The surface covered by the binder consisted of strands and their adjoining loops, rich in tyrosine and aliphatic side chains, together with a helical stretch near the N-terminus. It belonged to a sporulation protein from Lachnospiraceae, possibly a single domain of it. Every structure and effect described here came from computational prediction, and none was measured.

Target sequence: MKKKRRNPGARVLEAMQIPPDLARRDCILTLCGGNEIYIENYRHILEYQEDEIRVLTKNGKVSVRGKRLAIISYTSDDMYITGQIQEIAIL

The starting design, an 89-residue minibinder, had this sequence: SKEMEKIFEEEKGKVLEFFNEMKALVREAKAAGASKEQLEALVKEIVRIDSAYLKKLRKELPSEEGQKVVNRLAQIAVKNSNELYEIAQ

The two are predicted to dock like this:
């Protein structure tokens, strides 16, 4: 059974009803040992490589550098990173 | 393995198709006069949908090789989500 296709105007109107993200909180970084970091309240992911994960936050850009970095889970606002963490920089 | 390579190629195709559709949606919303804040909110919702799918896939592929496949897919998804943010500017 074919999916019912809506006209493009209706899809755009539905998308525009998504409320803007008006609440912006400080980015929170929780480093657990040298192998785990949680990032809360990021805006979006700028870079994802095994040696660098970089995100945009309210407070500027945050760079996590290391080896074998992986984003294990993320939502639109929070993420959990594992790997060998070597440097955290506020850019 | 050949099985994991097949899974990667199939899932890569799904990720790319999803983001191609979402690029069209973001462009349409921008042309219809959505504000930058509305477009950013739209892109964040798109990222949420994709991340939920990848989380499910990670549970379905628990092996070390399967986890590497999902990590590769996530890198592709992040690259495509950056393209959405660029359109939203």
């Amino acid at each position: 059974m074919k999916k019912k296709r809506r006209n493009p105007g209706a899809r755009v109107l539905e998308a525009m009803q998504i409320p803007p993200d008006l609440a912006r909180r400080d980015c929170i970084l929780t480093l657990c040992g040298g192998n785990e970091i949680y990032i809360e309240n990021y805006r979006h992911i700028l870079e994802y490589q095994e040696d660098e994960i970089r995100v945009l936050t309210k407070n500027g850009k945050v760079s996590v550098r290391g080896k074998r970095l992986a984003i294990i889970s993320y939502t639109s606002d929070d993420m959990y990173i594992t790997g060998q963490i070597q440097e955290i920089a506020i850019l | 393995s050949k099985e994991m390579e097949k899974i990667f190629e199939e899932e890569k195709g799904k990720v790319l198709e999803f983001f191609n559709e979402m690029k069209a949606l973001v462009r349409e919303a921008k042309a219809a006069g959505a504000s930058k804040e509305q477009l950013e909110a739209l892109v964040k919702e798109i990222v949420r949908i994709d991340s939920a799918y990848l989380k499910k896939l990670r549970k379905e592929l628990p092996s070390e090789e399967g986890q590497k496949v999902v990590n590769r897919l996530a890198q592709i998804a992040v690259k495509n989500s950056n393209e959405l943010y660029e359109i939203a500017q």

The binder's first helix lay against the target's helical stretch. Its second ran from target P20 past R43 and S76 to Y74 and I72, and its third followed target residues H44 to Y48. Each variant was compared with its parent, the best design up to that point.

Q38F+R58P greatly reduced predicted binding. Binder Q38 had only grazed target M16, whereas R58 had rested against target I72 and hydrogen-bonded to the backbone of I71 and I72. The variant could not be placed reliably on the target. Proline cannot make those bonds and tends to break a helix, making R58P the likelier cause, although neither mutation was tested alone.

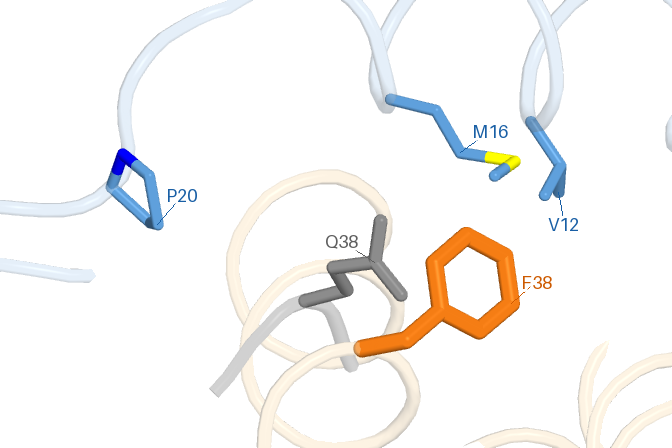
Q38F near target V12, M16 and P20, with the old side chain in gray, the new one in orange and the target's residues in blue. Only one of the repeated predictions is pictured each time, with dashes for its possible hydrogen bonds; some don't hold up in repeat predictions, and the text doesn't count them.

L54M improved predicted binding. Leucine and methionine alike made only light contact with target Y74 from the second helix, while binder N82 exchanged a hydrogen bond to the backbone of target L46 for one to H44. The flexible methionine may have let the helices settle differently, but its own contacts did not explain the gain. This variant became the parent.

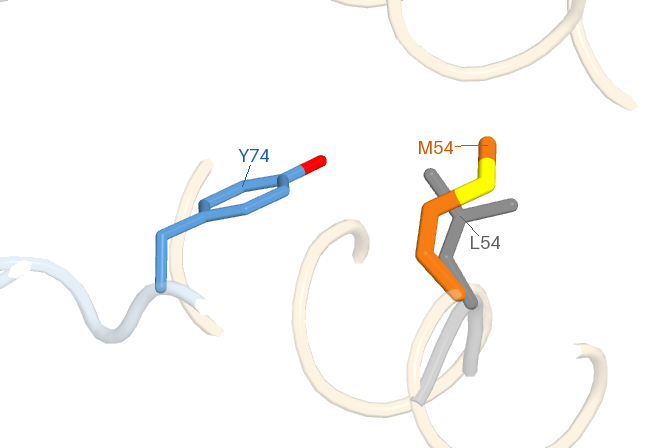
L54M beside target Y74.

L25V+Q38L was expected to hurt binding. In the first helix, L25 had leaned on target R11, and the shorter valine merely brushed V12. Binder Q38, which in this parent hydrogen-bonded to the backbone of target M16, became a leucine with no polar group and no lasting contact. Either loss could have been responsible.

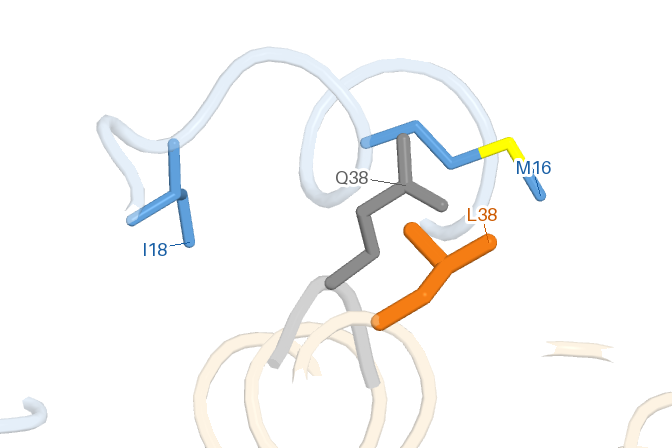
Q38L with target M16 and I18.

With D50S, predicted binding fell sharply. The aspartate in the binder's second helix had hydrogen-bonded to target Y74, and with serine there was no dependable model of the complex. A carboxylate is a good acceptor for a tyrosine hydroxyl, and the shorter, neutral serine was probably a poor substitute.

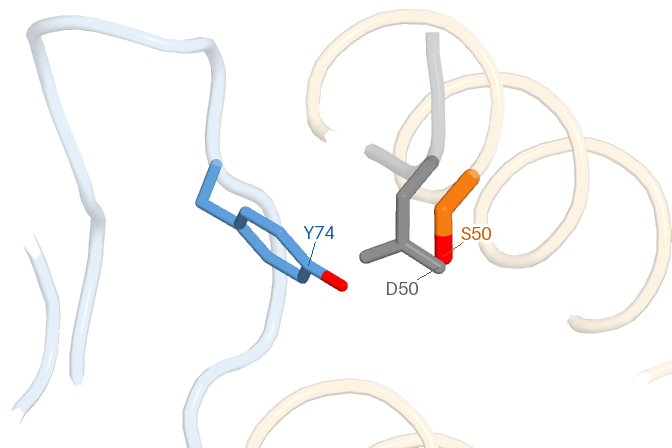
D50S next to target Y74.

Q38E reduced predicted binding. The glutamine's hydrogen bond to the backbone of target M16 disappeared, plausibly because glutamate cannot donate to a carbonyl as an amide can. The binder also shifted. Its K44 lost hydrogen bonds to the backbone of target Y42, R43 and S76, although its N82 regained the bond to target L46.

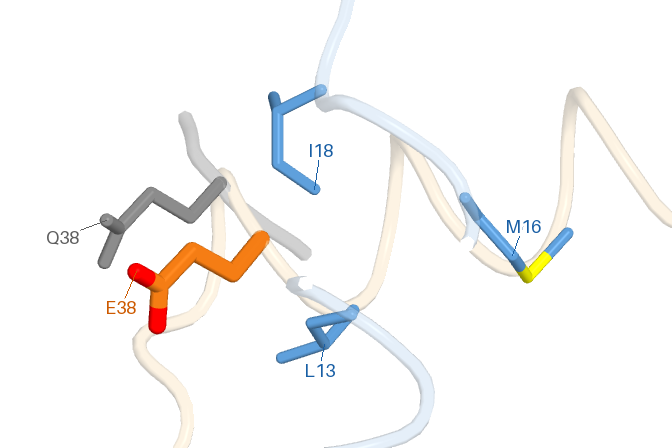
Q38E among target L13, M16 and I18.

E65A+A74I, both in the third helix, improved predicted binding by a large margin. Binder position 65 had no persistent target contact before or after. Binder A74 had lain against target Y48 alone, but isoleucine reached both Y48 and Y74, and binder M54 now sat snugly against that Y74 too. Better hydrophobic filling between the rings was the likely explanation, though the mutations were never separated. Both were carried forward.

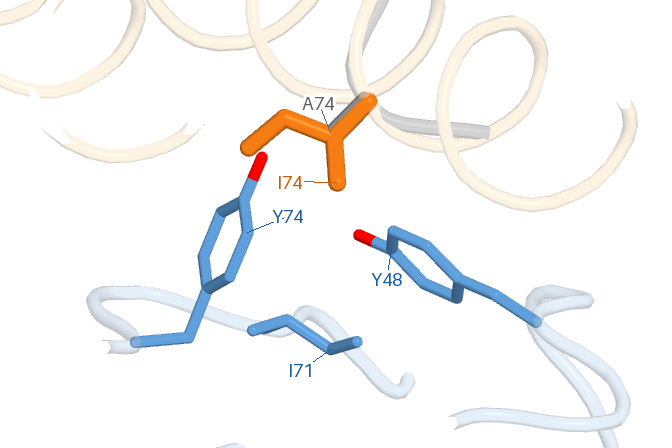
A74I with target Y48, I71 and Y74.

S51G was predicted to help binding. The serine, in the second helix, had pressed against target Y74 and hydrogen-bonded to its backbone. Glycine kept only a faint contact, and binder M54 also loosened from that tyrosine. Removing the side chain might have relieved crowding, but the contacts showed only losses and did not account for the result. The parent now included G51.

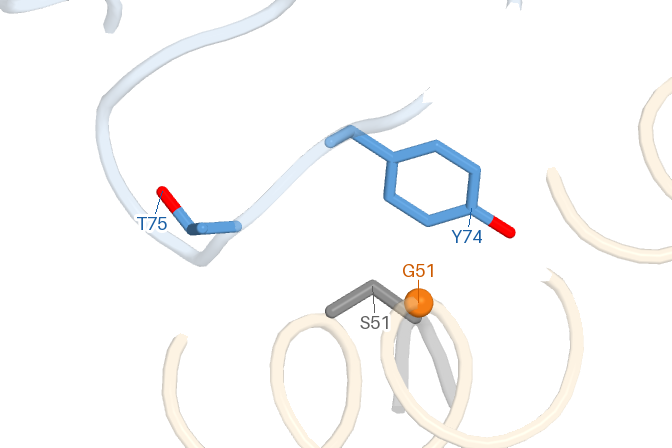
S51G beside target Y74 and T75.

D50I lowered predicted binding. Isoleucine could not hydrogen-bond to target Y74 and hardly met it. Binder K44, N82 and Y85 lost hydrogen bonds to target Y42, H44 and R43, respectively, while binder V47 gained contact with target S76 and N82 bonded to the backbone of target I45. Together with D50S, this suggested that the position needed the aspartate's hydrogen bond, for which neither a small hydroxyl nor hydrophobic bulk could stand in.

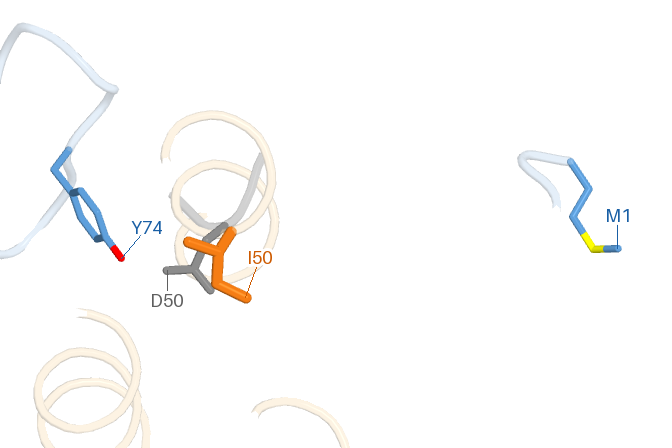
D50I with target M1 and Y74.

F18Y left predicted binding essentially unchanged. Neither aromatic residue engaged the target consistently from this position in the first helix, so the added hydroxyl apparently had nothing to recognize.

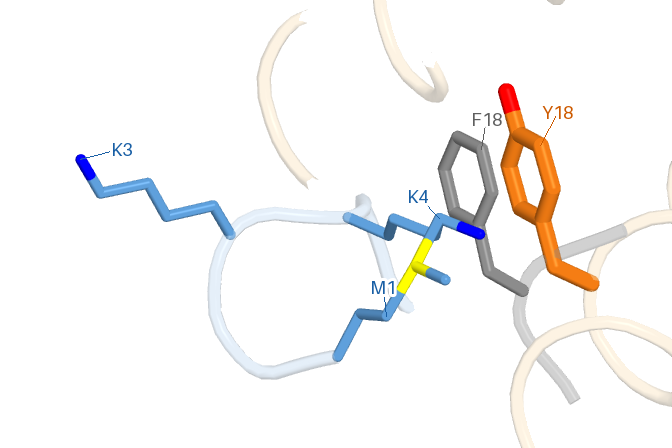
F18Y and target M1, K3 and K4.

E21H made no appreciable difference to predicted binding. Neither glutamate nor histidine, also in the first helix, held a stable contact, despite the basic residues of the target's N-terminus. Binder E40 gained close contact with target R43, without evident benefit.

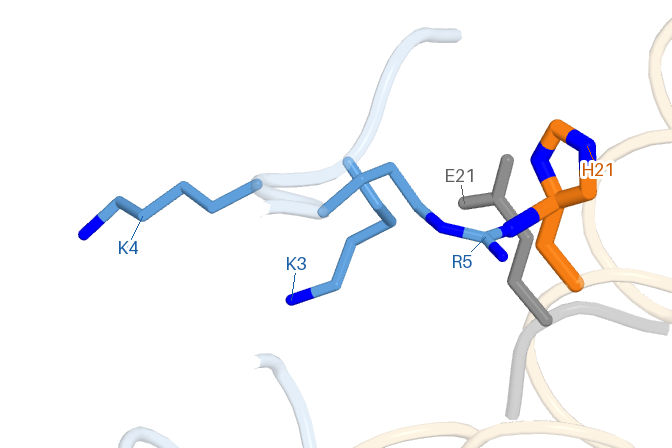
E21H and target K3, K4 and R5.

After E37I, predicted binding stayed about the same. Both side chains lay against target P20 from the early part of the second helix, and binder L42 picked up a contact with target I18. The aliphatic portion of glutamate may already have supplied what the proline ring needed.

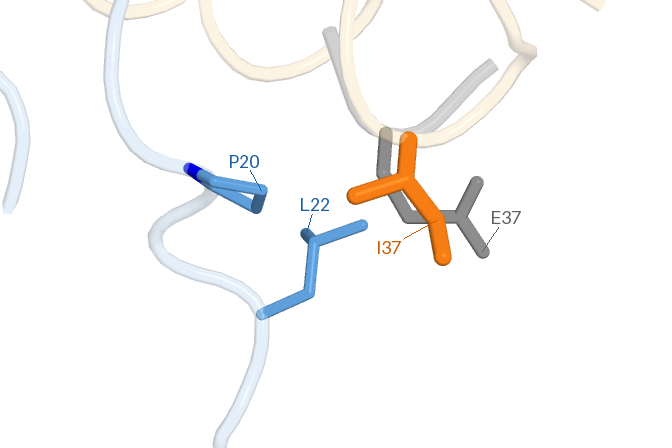
E37I near target P20 and L22.

N71A was expected to weaken binding. The asparagine in the third helix had lightly touched target Y48 and A70, and alanine only skimmed Y48. Binder V78 lost its hold on that tyrosine, while binder Q75 gained a hydrogen bond to its backbone. A residue with marginal contacts of its own may thus have helped to seat its neighbors.

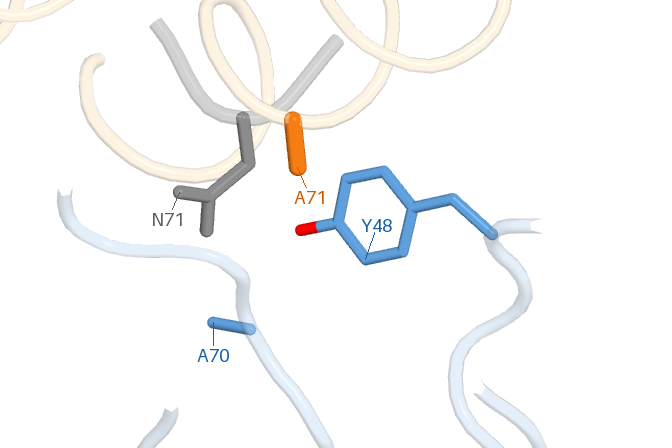
N71A beside target Y48 and A70.

A32F+K44D had little net effect on predicted binding. Binder A32 had made no regular contact, whereas phenylalanine nestled against target V12, L13 and M16. Aspartate at binder position 44 still touched target S76 but gave up the lysine's salt bridge to D77 and its hydrogen bonds to the backbone of Y42, R43 and S76.

The binder moved as well. Its A34 met target M16, its V47 met target S76, and its R48 hydrogen-bonded to that serine. Meanwhile, binder N82 lost its bond to target H44, and binder Y85 lost its interactions with target R43 and L56. New hydrophobic contact may have offset the polar losses, but neither mutation was examined singly.

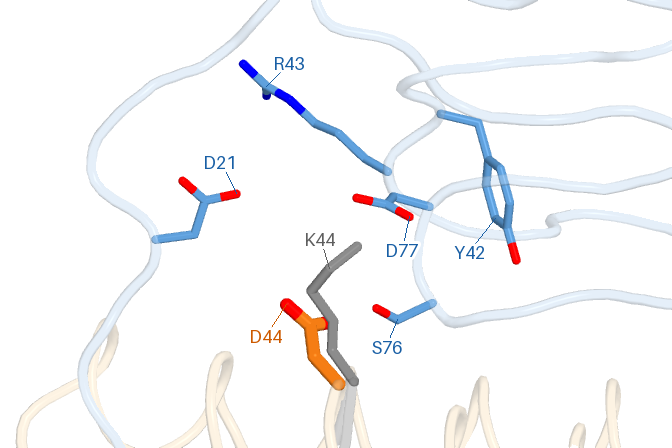
K44D among target D21, Y42, R43, S76 and D77.

Y53W was roughly neutral for predicted binding. Although it sat in the second helix next to binder M54, the tyrosine had no sustained contact with the target, and the larger indole found none either.

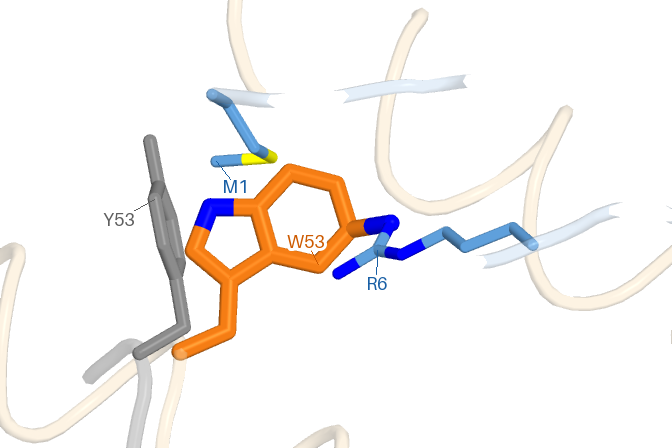
Y53W with target M1 and R6.

Predicted binding was largely unaffected by A29T. In this parent the first-helix alanine no longer engaged the target, and threonine only just reached target G9 and V12. Binder L42 gained contact with V12 while binder Y85 parted from target L56, small changes that may have balanced.

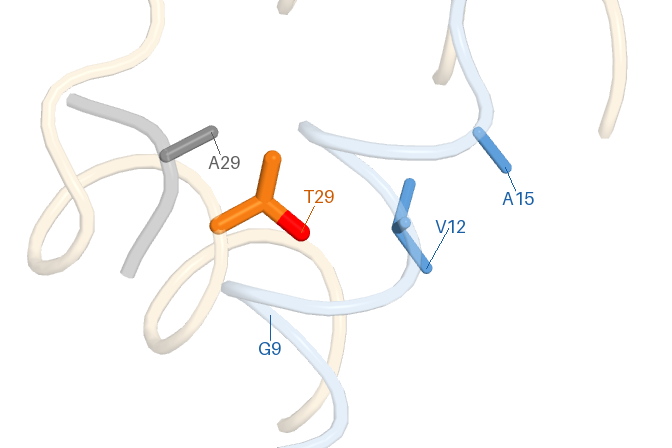
A29T near target G9, V12 and A15.

E28R+Q38E left predicted binding much as it was. At binder position 28, a glancing contact with target P8 became one with N7. Binder Q38 had skirted target M16 and P20, and glutamate skirted only P20. The binder shifted, and its Y85 drew away from target L56. Q38E alone had hurt earlier, perhaps because that parent had a hydrogen bond from Q38 to lose and this one did not, though compensation by E28R could not be excluded.

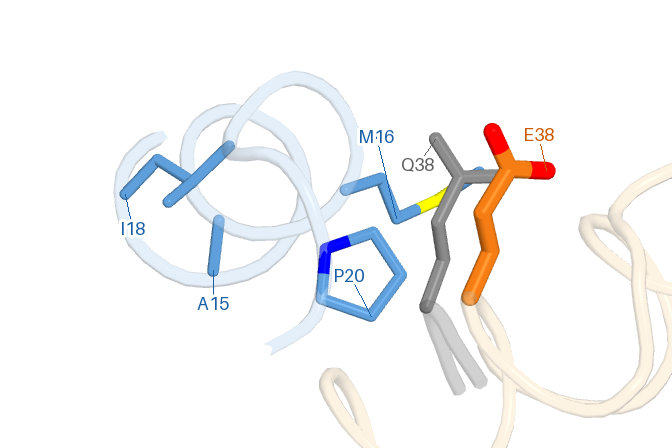
Q38E with target A15, M16, I18 and P20.

The best design overall carried S51G+L54M+E65A+A74I. Its predicted binding was greatly improved over the start, and its interface was modelled with confidence.

Final sequence: SKEMEKIFEEEKGKVLEFFNEMKALVREAKAAGASKEQLEALVKEIVRIDGAYMKKLRKELPSEAGQKVVNRLIQIAVKNSNELYEIAQ

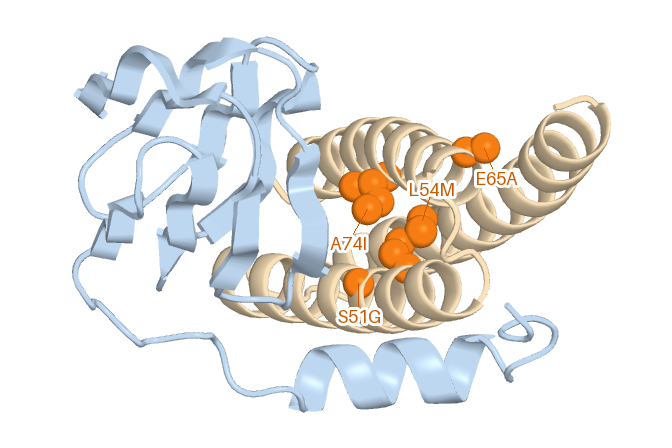
The whole final complex, with the target in pale blue, the binder in pale orange and the side chains that differ from the start as orange spheres.

The predictions favored a binder built around the target's tyrosines Y48 and Y74. On the binder, that meant a branched hydrophobic residue at position 74 to reach both rings, supported by V47 and V78, and an aspartate at 50 to hydrogen-bond with target Y74. Methionine at 54, glycine at 51 and asparagine at 71 were also preferred to the alternatives tried, for less clear reasons.

Polar side chains held the surrounding strands and loops in the final model. Binder R58 bonded to the backbone of target I71 and I72, binder K44 to the backbone of target Y42, R43 and S76 and to the charge of D77, and binder E40, N82 and Y85 to target R43 and H44. These roles called for long basic residues at 44 and 58, an acid at 40 and hydrogen-bonding groups at 82 and 85, although none was tested by a single mutation and K44 could be replaced when F32 was present.

The changes to avoid, according to the predictions, were losing the aspartate at binder position 50, trimming N71, replacing Q38 where it bonded to the target backbone and, probably, putting proline into the second helix. The substitutions tried at binder positions 18, 21, 29, 37 and 53 offered no predicted advantage.